Student: The target is a DUF503 domain-containing protein from Thermotogota: MNIGVVNLRVRLFGVRSLKEKRGILRRLMNDLRKKYNISISEVGAHDSKNFFEIGIAMVNTDKAFIEKVFDAIIDYLELYPGMEVEEAEREVW

The starting antibody Fv, numbered sequentially along each chain, is: VH: QVQLVQSGAEVKKPGASVKVSCKASGYTFTNYTIHWVRQAPGQGLEWVGWIKPRSGKTFYAQKFRGRVTMTRDTSISTAYMELSRLRSDDTAVYYCARGVPLRHLPYAVLDPWGRGTLVTVSS VL: QAVLTQPPSVSGAPGQRVTISCTGSSSNIGDDQYVHWYQQLPGTAPKLLIYENNERPSGVPDRFSGSKSGTSASLAITGLQAEDEADYYCQSVDTDLHAVVFGGGTQLTVL

In silico complex, binder last:
């Protein structure tokens, strides 16, 4: 059994209020849960409209598959026009 | 008023390169992506790629990888697209457009568009 | 070839209703994906007409409307006017290609 975690710090652009950020983040996390078999939650920057921080975890028998899923999630976020991933800290064991 | 002003028409020979500019005004340049879309005479719209002006990160359509380079200068709110090793079928109007963030990933709606830059490649 | 399929042309008489289809796949016009529409008047740049399937930007008359069902989208124009004569493009994002994709365009003729 392998366990993977990643913490992402994401910069947001064009967001005018915390309510707008939270709506965007809720839709984002729901979309990722639908696409991947992961646990995902906002883990920091709760009171910033300019950033959000998410933690993601998954289990799998294949360590390389966990890494591929985390890479795909980061690429997916980077395709979003209003976001830039500034930090990605991951561990797989 | 949000506005994208593009550089003037270019005539190039096959094998050359062209660099088109797109100057943004009326909004915070680093807060939105810039997309490039081309349209050959009598043809439809073809997406070339985008640039994120804050980071400089780019993403190119597979067809153009290896021939296109997108850059920007944030001090003058200007994006650039350079296309190298030009062929006659690269003759097109090249548009820049602002990518507007949406609720759903991986979205961009394109608004507004520049007026376009005609690039003619002929021998 | 365009990723999204549109009819090459449609026509209608003034005052009538026309529809323009846009057909894709689950990777580009799926349940959670949005379709946008652009109008390109002759000799001009494209202009945003409909976004997020059915939303109109300020300044677009309510006789333009959009819808999405399954892997297809539709633009409807009612009360057709001479100034509606233009090319119309649908657009989405393809999650397999990681790319912005357009339809091939539809030339609307007002008779």

All structures and outcomes here are computed predictions, with nothing measured in a lab.

What does heavy Ser55Asp + Phe59Val + Leu102Tyr do?

Tutor: It comes out behind the start in the prediction. Heavy Ser55 originally hydrogen-bonds to target Glu84, heavy Phe59 rests on target Leu79, and heavy Leu102 has no lasting contact. The variant cannot be placed reliably. Aspartate may repel the glutamate, though that mutation isn't isolated. The start remains the incumbent, the design to beat.

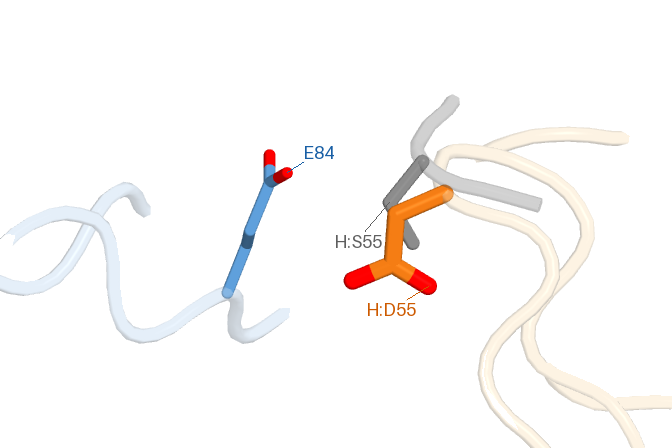
Heavy Ser55Asp beside target Glu84, with the old side chain gray, the new one orange and target residues blue. Dashes in these pictures mark polar contacts in a single prediction; the text counts only contacts that most of the models share.

Student: What about heavy Arg54Tyr + Gly99Ala + Tyr107Ser?

Tutor: A large predicted gain makes this the incumbent. In CDR-H2, heavy Arg54 holds a positive charge near target Arg11. Tyrosine instead hydrogen-bonds to that arginine and lies against target Arg11, Phe13 and Glu84. Heavy Ala99 adds contact with target Pro81, while heavy position 107 stays marginal. Heavy Lys57 gains a salt bridge to target Glu78, though some packing on target Leu79 goes. Relieving charge repulsion plausibly helps, but the mutations share the credit.

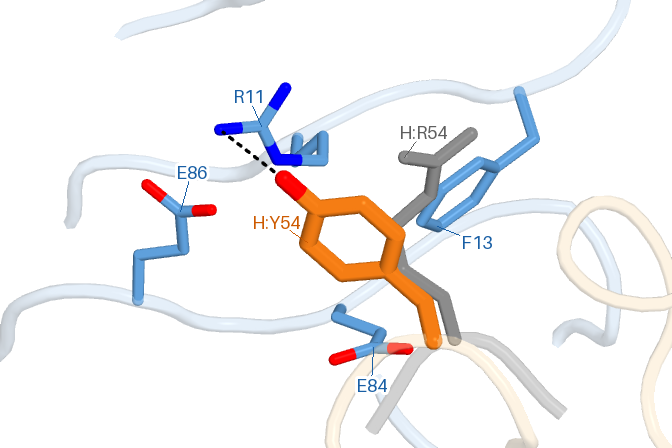
Heavy Arg54Tyr among target Arg11, Phe13 and Glu84.

Student: How does heavy Thr33Arg + Lys57Val fare?

Tutor: It is predicted to bind far worse, with no dependable pose. In the incumbent, heavy Thr33 sits against target Pro81, and heavy Lys57 bonds to target Glu78 and the Val85 backbone. Valine's side chain can make neither bond, and arginine may be too long for the threonine's place.

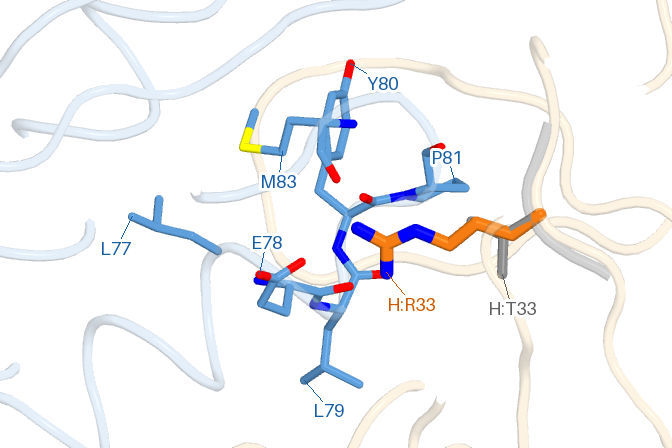
Heavy Thr33Arg laid onto the earlier pose, near target Glu78, Tyr80 and Pro81.

Student: And heavy Thr33Gln + Tyr54Arg + Lys57Arg?

Tutor: That brings a large predicted loss and an uncertain placement. Heavy position 57 keeps its charge, but heavy Arg54 presumably revives the repulsion with target Arg11, and glutamine may crowd target Pro81.

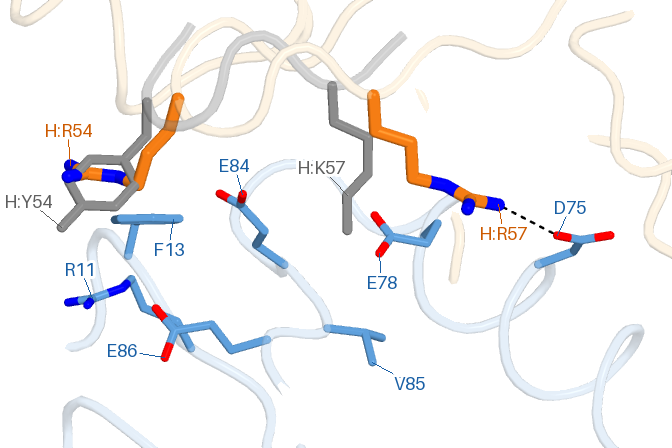
Heavy Tyr54Arg + Lys57Arg with target Arg11, Phe13, Glu78 and Val85.

Student: What happens with heavy Asn31Thr + light Asp31Ala?

Tutor: It comes out ahead in the prediction, and both mutations carry forward. Heavy position 31, in CDR-H1, touches target Phe13 before and after, while neighboring heavy Tyr32 newly meets target Pro81 and Gly82. Threonine's methyl group may suit the phenyl ring. Light position 31 makes no persistent contact either way, so any contribution from it is unexplained.

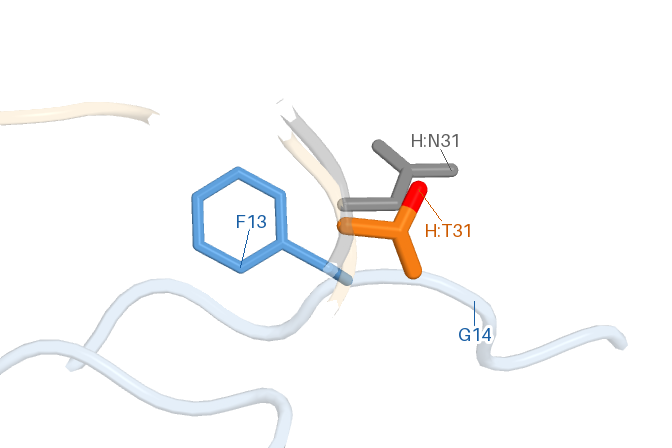
Heavy Asn31Thr beside target Phe13 and Gly14.

Student: How does heavy Thr31Ser + Leu105Ala compare?

Tutor: It is predicted to bind worse. Serine still reaches target Phe13, and alanine, like leucine, only grazes target Ile24 and Tyr80. However, heavy Tyr32 leaves target Pro81 and Gly82, and heavy Pro106 leaves target Leu28. Smaller side chains may support their neighbors less well.

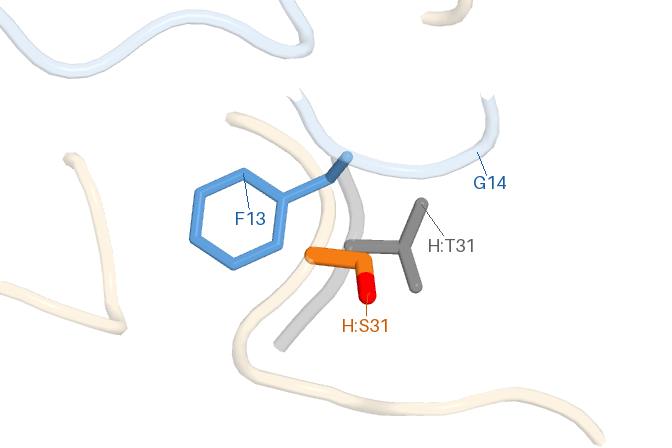
Heavy Thr31Ser beside target Phe13 and Gly14.

Student: What about heavy Val100Trp + Leu105Phe?

Tutor: It comes out about level in the prediction, so the incumbent stays. Heavy Trp100 only brushes target Pro81, as valine does. Heavy Phe105 engages much more than leucine, covering target Ile24, Arg27, Leu28, Tyr80 and Met83. Yet heavy Tyr32 and Pro101 lose their hold on target Pro81, so the changes may cancel.

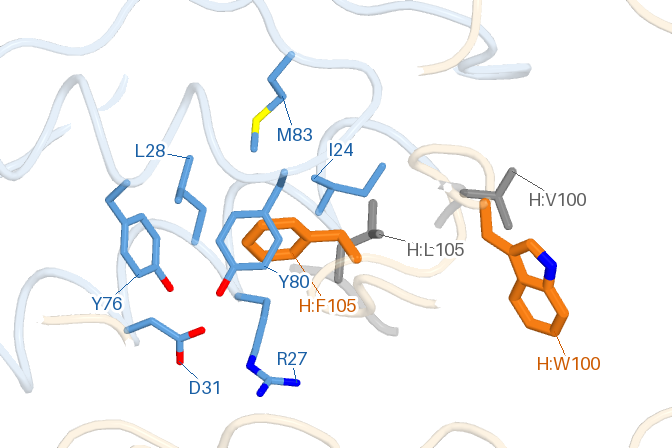
Heavy Val100Trp + Leu105Phe with target Ile24, Arg27, Leu28 and Tyr80.

Student: And heavy Ser55Asn + light Val100Met?

Tutor: This falls far behind in the prediction. The hydrogen bond from heavy Ser55 to target Glu84 disappears, and heavy Tyr54 comes off target Arg11. Light Met100 loses valine's faint touch on target Leu79. A new salt bridge from heavy Lys52 to target Glu78 doesn't compensate. Serine's short reach may fit this CDR-H2 position, although the methionine could also be responsible.

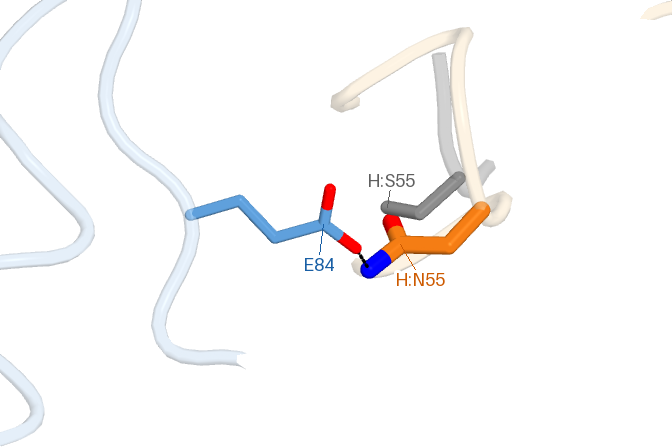
Heavy Ser55Asn beside target Glu84.

Student: What does heavy Pro101Thr + light Ala31Asp do?

Tutor: It gives a predicted loss. Heavy Pro101, in CDR-H3, nestles against target Tyr80 and Pro81, whereas threonine just skims the latter. Heavy Pro106 also loses target Leu28. The restored light Asp31 has no stable contact, but its effect cannot be separated from the lost packing.

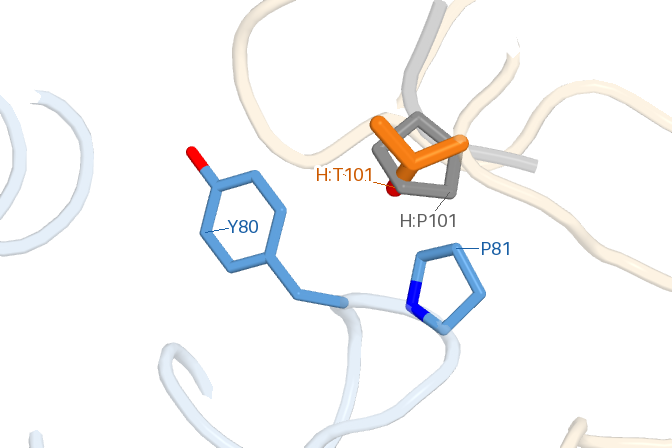
Heavy Pro101Thr beside target Tyr80 and Pro81.

Student: How about heavy Lys52Val + Tyr54Thr?

Tutor: The predicted loss is large, and no trustworthy pose emerges. The incumbent's heavy Lys52 hydrogen-bonds to the backbone of target Glu78, Tyr80 and Met83. Lysine's amino group can gather several carbonyl oxygens, which valine cannot. Threonine also lacks the ring that heavy Tyr54 spreads across target Arg11, Phe13 and Glu84. Either loss could matter.

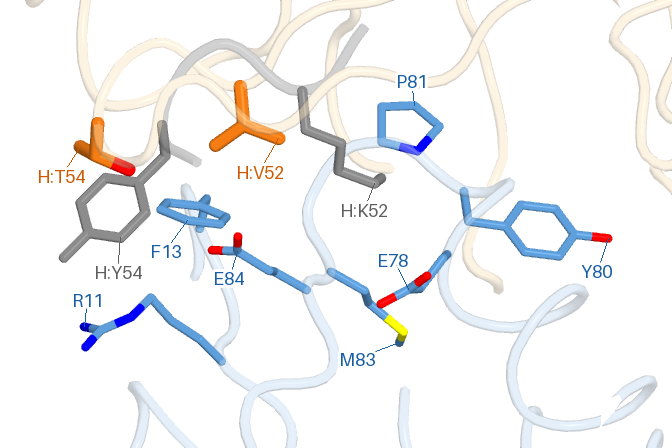
Heavy Lys52Val + Tyr54Thr with target Arg11, Phe13, Glu78, Tyr80 and Met83.

Student: What of heavy Trp50Arg + heavy Pro101Lys + light Thr95Asp?

Tutor: It is predicted to bind far worse, although each new residue forms a salt bridge: heavy Arg50 with target Glu78, heavy Lys101 with target Glu20, and light Asp95 with target Lys35. Gone are tryptophan's packing on target Glu78, proline's on target Pro81, and threonine's hydrogen bond to target Lys35, along with packing elsewhere. Charged groups must shed water to pair up, and these bridges may not repay that cost.

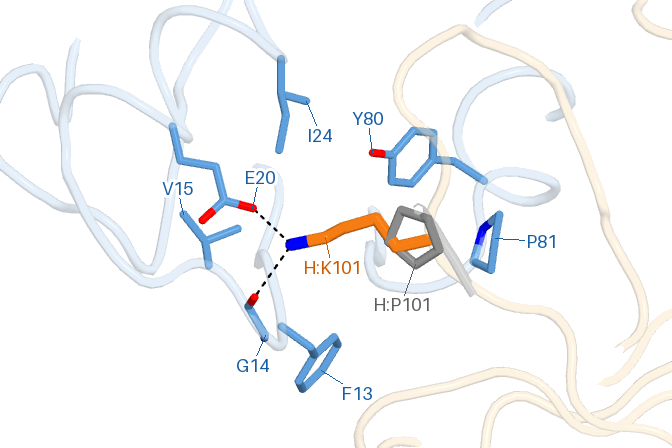
Heavy Pro101Lys among target Gly14, Glu20, Tyr80 and Pro81.

Student: And heavy Ile34Thr + Leu105Ala?

Tutor: It comes out behind in the prediction. Heavy position 34 has no regular target partner in either form, and heavy position 105 stays in glancing contact with target Arg27 and Tyr80. The contacts don't explain this result.

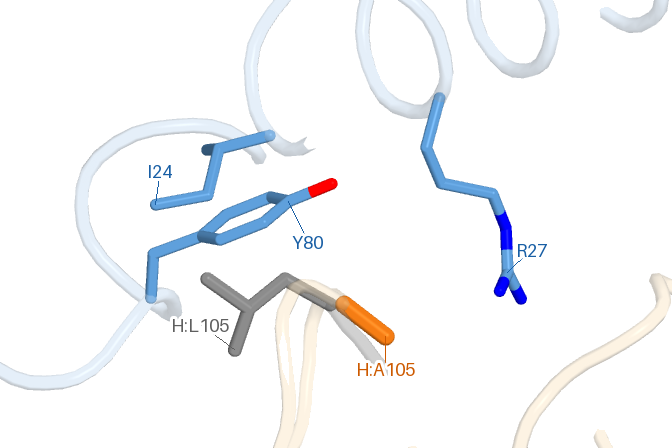
Heavy Leu105Ala near target Ile24, Arg27 and Tyr80.

Student: How does heavy Thr33Ser + Pro101Ser + Leu105Ser fare?

Tutor: The result is a predicted loss. Heavy Ser33 drops threonine's hydrogen bond to the target Pro81 backbone, and heavy Ser101 keeps target Pro81 but loses Tyr80. Heavy Ser105 gains a backbone hydrogen bond to that tyrosine, while heavy Lys52 loses its own. Serines may leave these loops too loosely packed.

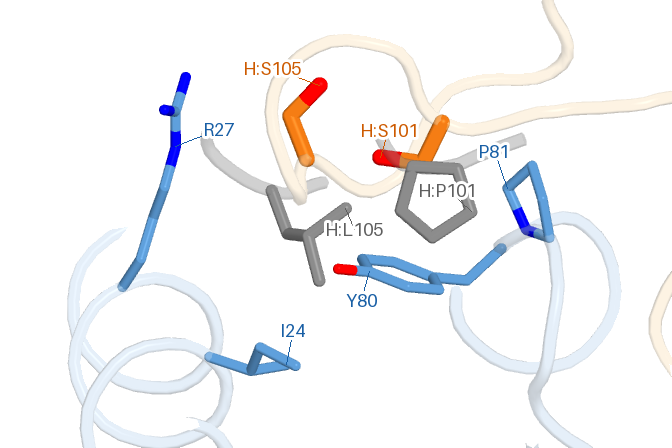
Heavy Pro101Ser + Leu105Ser with target Ile24, Arg27, Tyr80 and Pro81.

Student: What about heavy Thr31Asp + Pro101Ala + Pro106Leu?

Tutor: It is predicted to bind worse. Heavy Asp31 still meets target Phe13, but heavy Ala101 gives up most of proline's packing. Leucine at heavy 106 trades target Leu28 and Tyr76 for Ile24 and Met83, and heavy Tyr32 disengages. Removing both prolines may loosen CDR-H3.

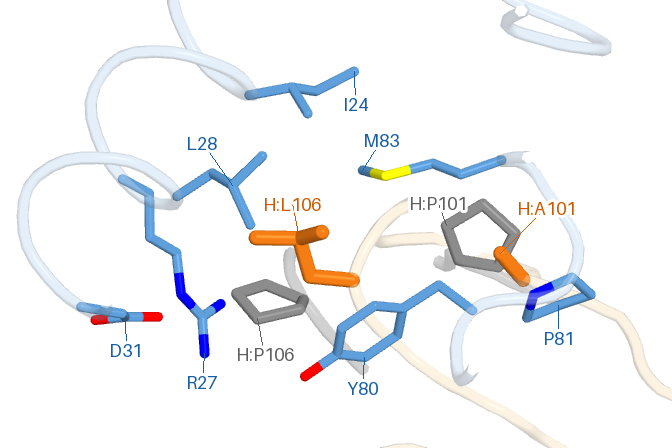
Heavy Pro101Ala + Pro106Leu with target Ile24, Leu28, Tyr80 and Pro81.

Student: And heavy Thr31Asp + Tyr54Asn + Pro106Ile?

Tutor: This lands behind in the prediction. Heavy Asn54 hydrogen-bonds to target Glu84 but abandons target Arg11 and Phe13. Heavy Ile106 keeps proline's partners except target Tyr76, and heavy Asp31 stays on target Phe13. As in the other variants replacing heavy Thr31, heavy Tyr32 leaves target Pro81 and Gly82, suggesting that threonine helps position it.

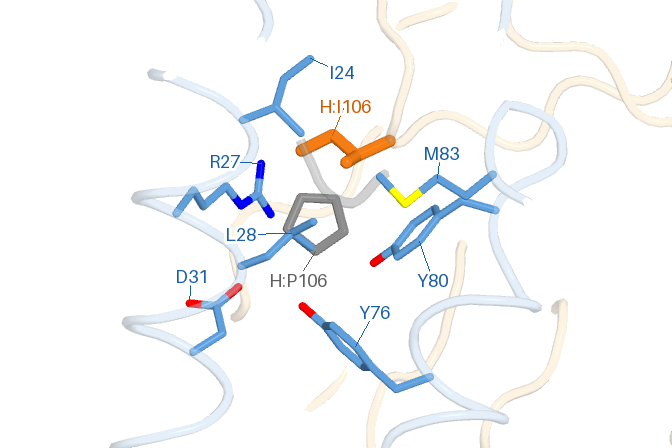
Heavy Pro106Ile among target Arg27, Leu28, Tyr76 and Tyr80.

Student: What happens with heavy Lys52Phe + Ser107Trp?

Tutor: There is a large predicted loss, with no reliable placement. Phenylalanine cannot reproduce the hydrogen bonds from heavy Lys52 to the target backbone. Tryptophan may also be too bulky where heavy Ser107 lightly touches target Pro81.

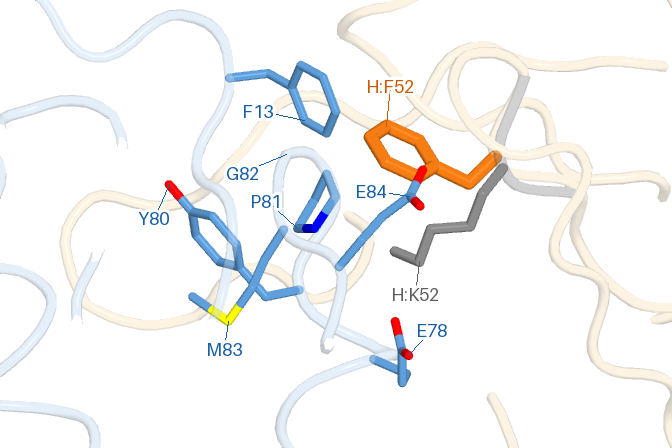
Heavy Lys52Phe laid onto the earlier pose, near target Glu78, Tyr80 and Met83.

Student: How does heavy Pro101Thr + Leu105Pro compare?

Tutor: It is predicted to bind better and becomes the incumbent. Heavy Thr101 again only skims target Pro81. Heavy Pro105, however, turns leucine's glancing contact into packing on target Ile24 and a hydrogen bond from its backbone to target Arg27. Adjacent prolines at heavy 105 and 106 may stiffen the loop against this helix. Since heavy Thr101 also appears in a losing variant, the new proline is the likelier contributor, though it isn't tested alone.

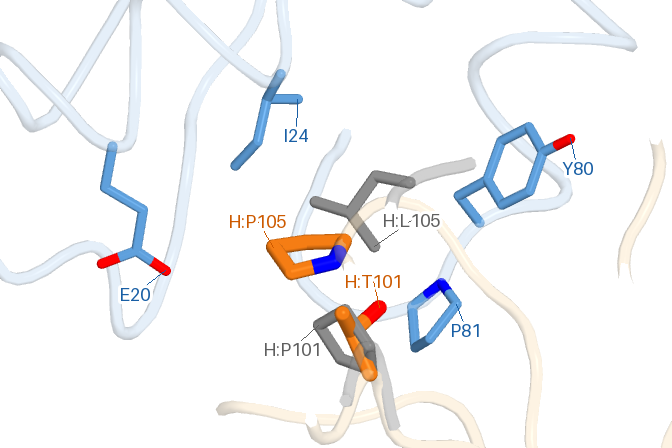
Heavy Pro101Thr + Leu105Pro with target Glu20, Ile24, Tyr80 and Pro81.

Student: What about heavy Tyr54Leu + Thr101Arg?

Tutor: That is a predicted loss. Heavy Arg101 reaches further than threonine, touching target Ile24 and hydrogen-bonding to the target backbone at Phe13 and Pro81. Heavy Leu54 keeps target Phe13 but loses Arg11 and Glu84, which may outweigh those additions.

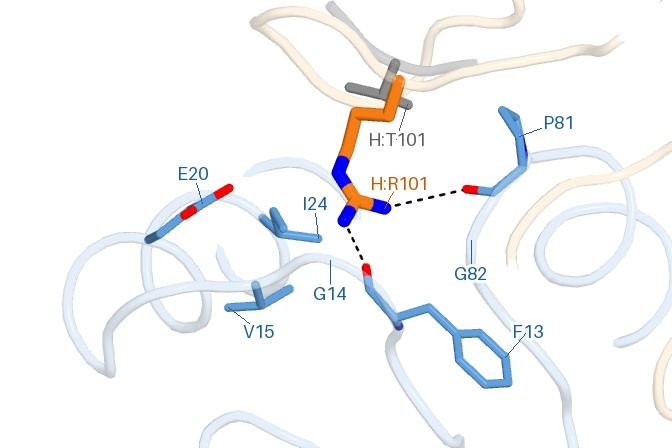
Heavy Thr101Arg among target Phe13, Ile24 and Pro81.

Student: Which design ranks best overall?

Tutor: The one carrying heavy Asn31Thr + Arg54Tyr + Gly99Ala + Pro101Thr + Leu105Pro + Tyr107Ser, with light Asp31Ala. It comes out far ahead of the start in the prediction, with a confidently modelled interface: VH: QVQLVQSGAEVKKPGASVKVSCKASGYTFTTYTIHWVRQAPGQGLEWVGWIKPYSGKTFYAQKFRGRVTMTRDTSISTAYMELSRLRSDDTAVYYCARAVTLRHPPSAVLDPWGRGTLVTVSS VL: QAVLTQPPSVSGAPGQRVTISCTGSSSNIGADQYVHWYQQLPGTAPKLLIYENNERPSGVPDRFSGSKSGTSASLAITGLQAEDEADYYCQSVDTDLHAVVFGGGTQLTVL

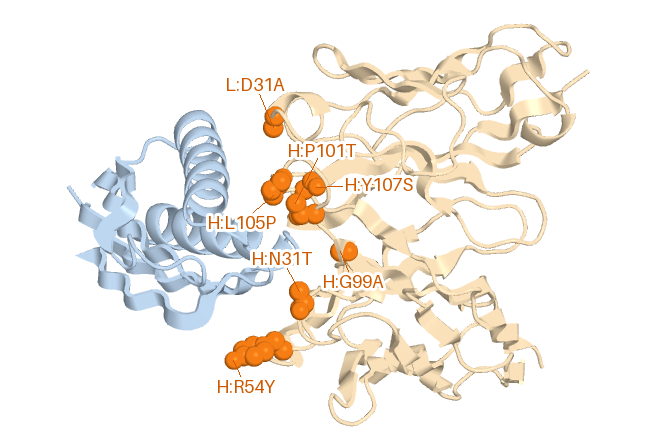
The whole final complex, target pale blue and binder pale orange, with side chains that differ from the start as orange spheres.

Student: So what does this target want from a binder?

Tutor: In CDR-H2, the predictions favor heavy Lys52 bonding to the target backbone, a small hydroxyl at heavy 55 for target Glu84, and heavy Lys57 pairing with target Glu78. Tyrosine at heavy 54 spans target Arg11, Phe13 and Glu84. Nearby, compact heavy Thr31 and Ala99 fit target Phe13 and Pro81 respectively.

In CDR-H3, they favor prolines at heavy 105 and 106 against target Ile24, Arg27, Leu28 and Tyr80. Polar light-chain contacts, mostly untested, complete the interface: light Gln33 with target Tyr80, light Tyr34 with target Arg27, and light Asp32, Thr95 and Asp96 with the target's Lys34 and Lys35 patch.

The predictions disfavor variants that put like charges near target Arg11 or Glu84, replace heavy Thr33, Lys52 or Pro106, or trade packing for extra salt bridges. Because every variant combines mutations, each single-position preference remains an inference.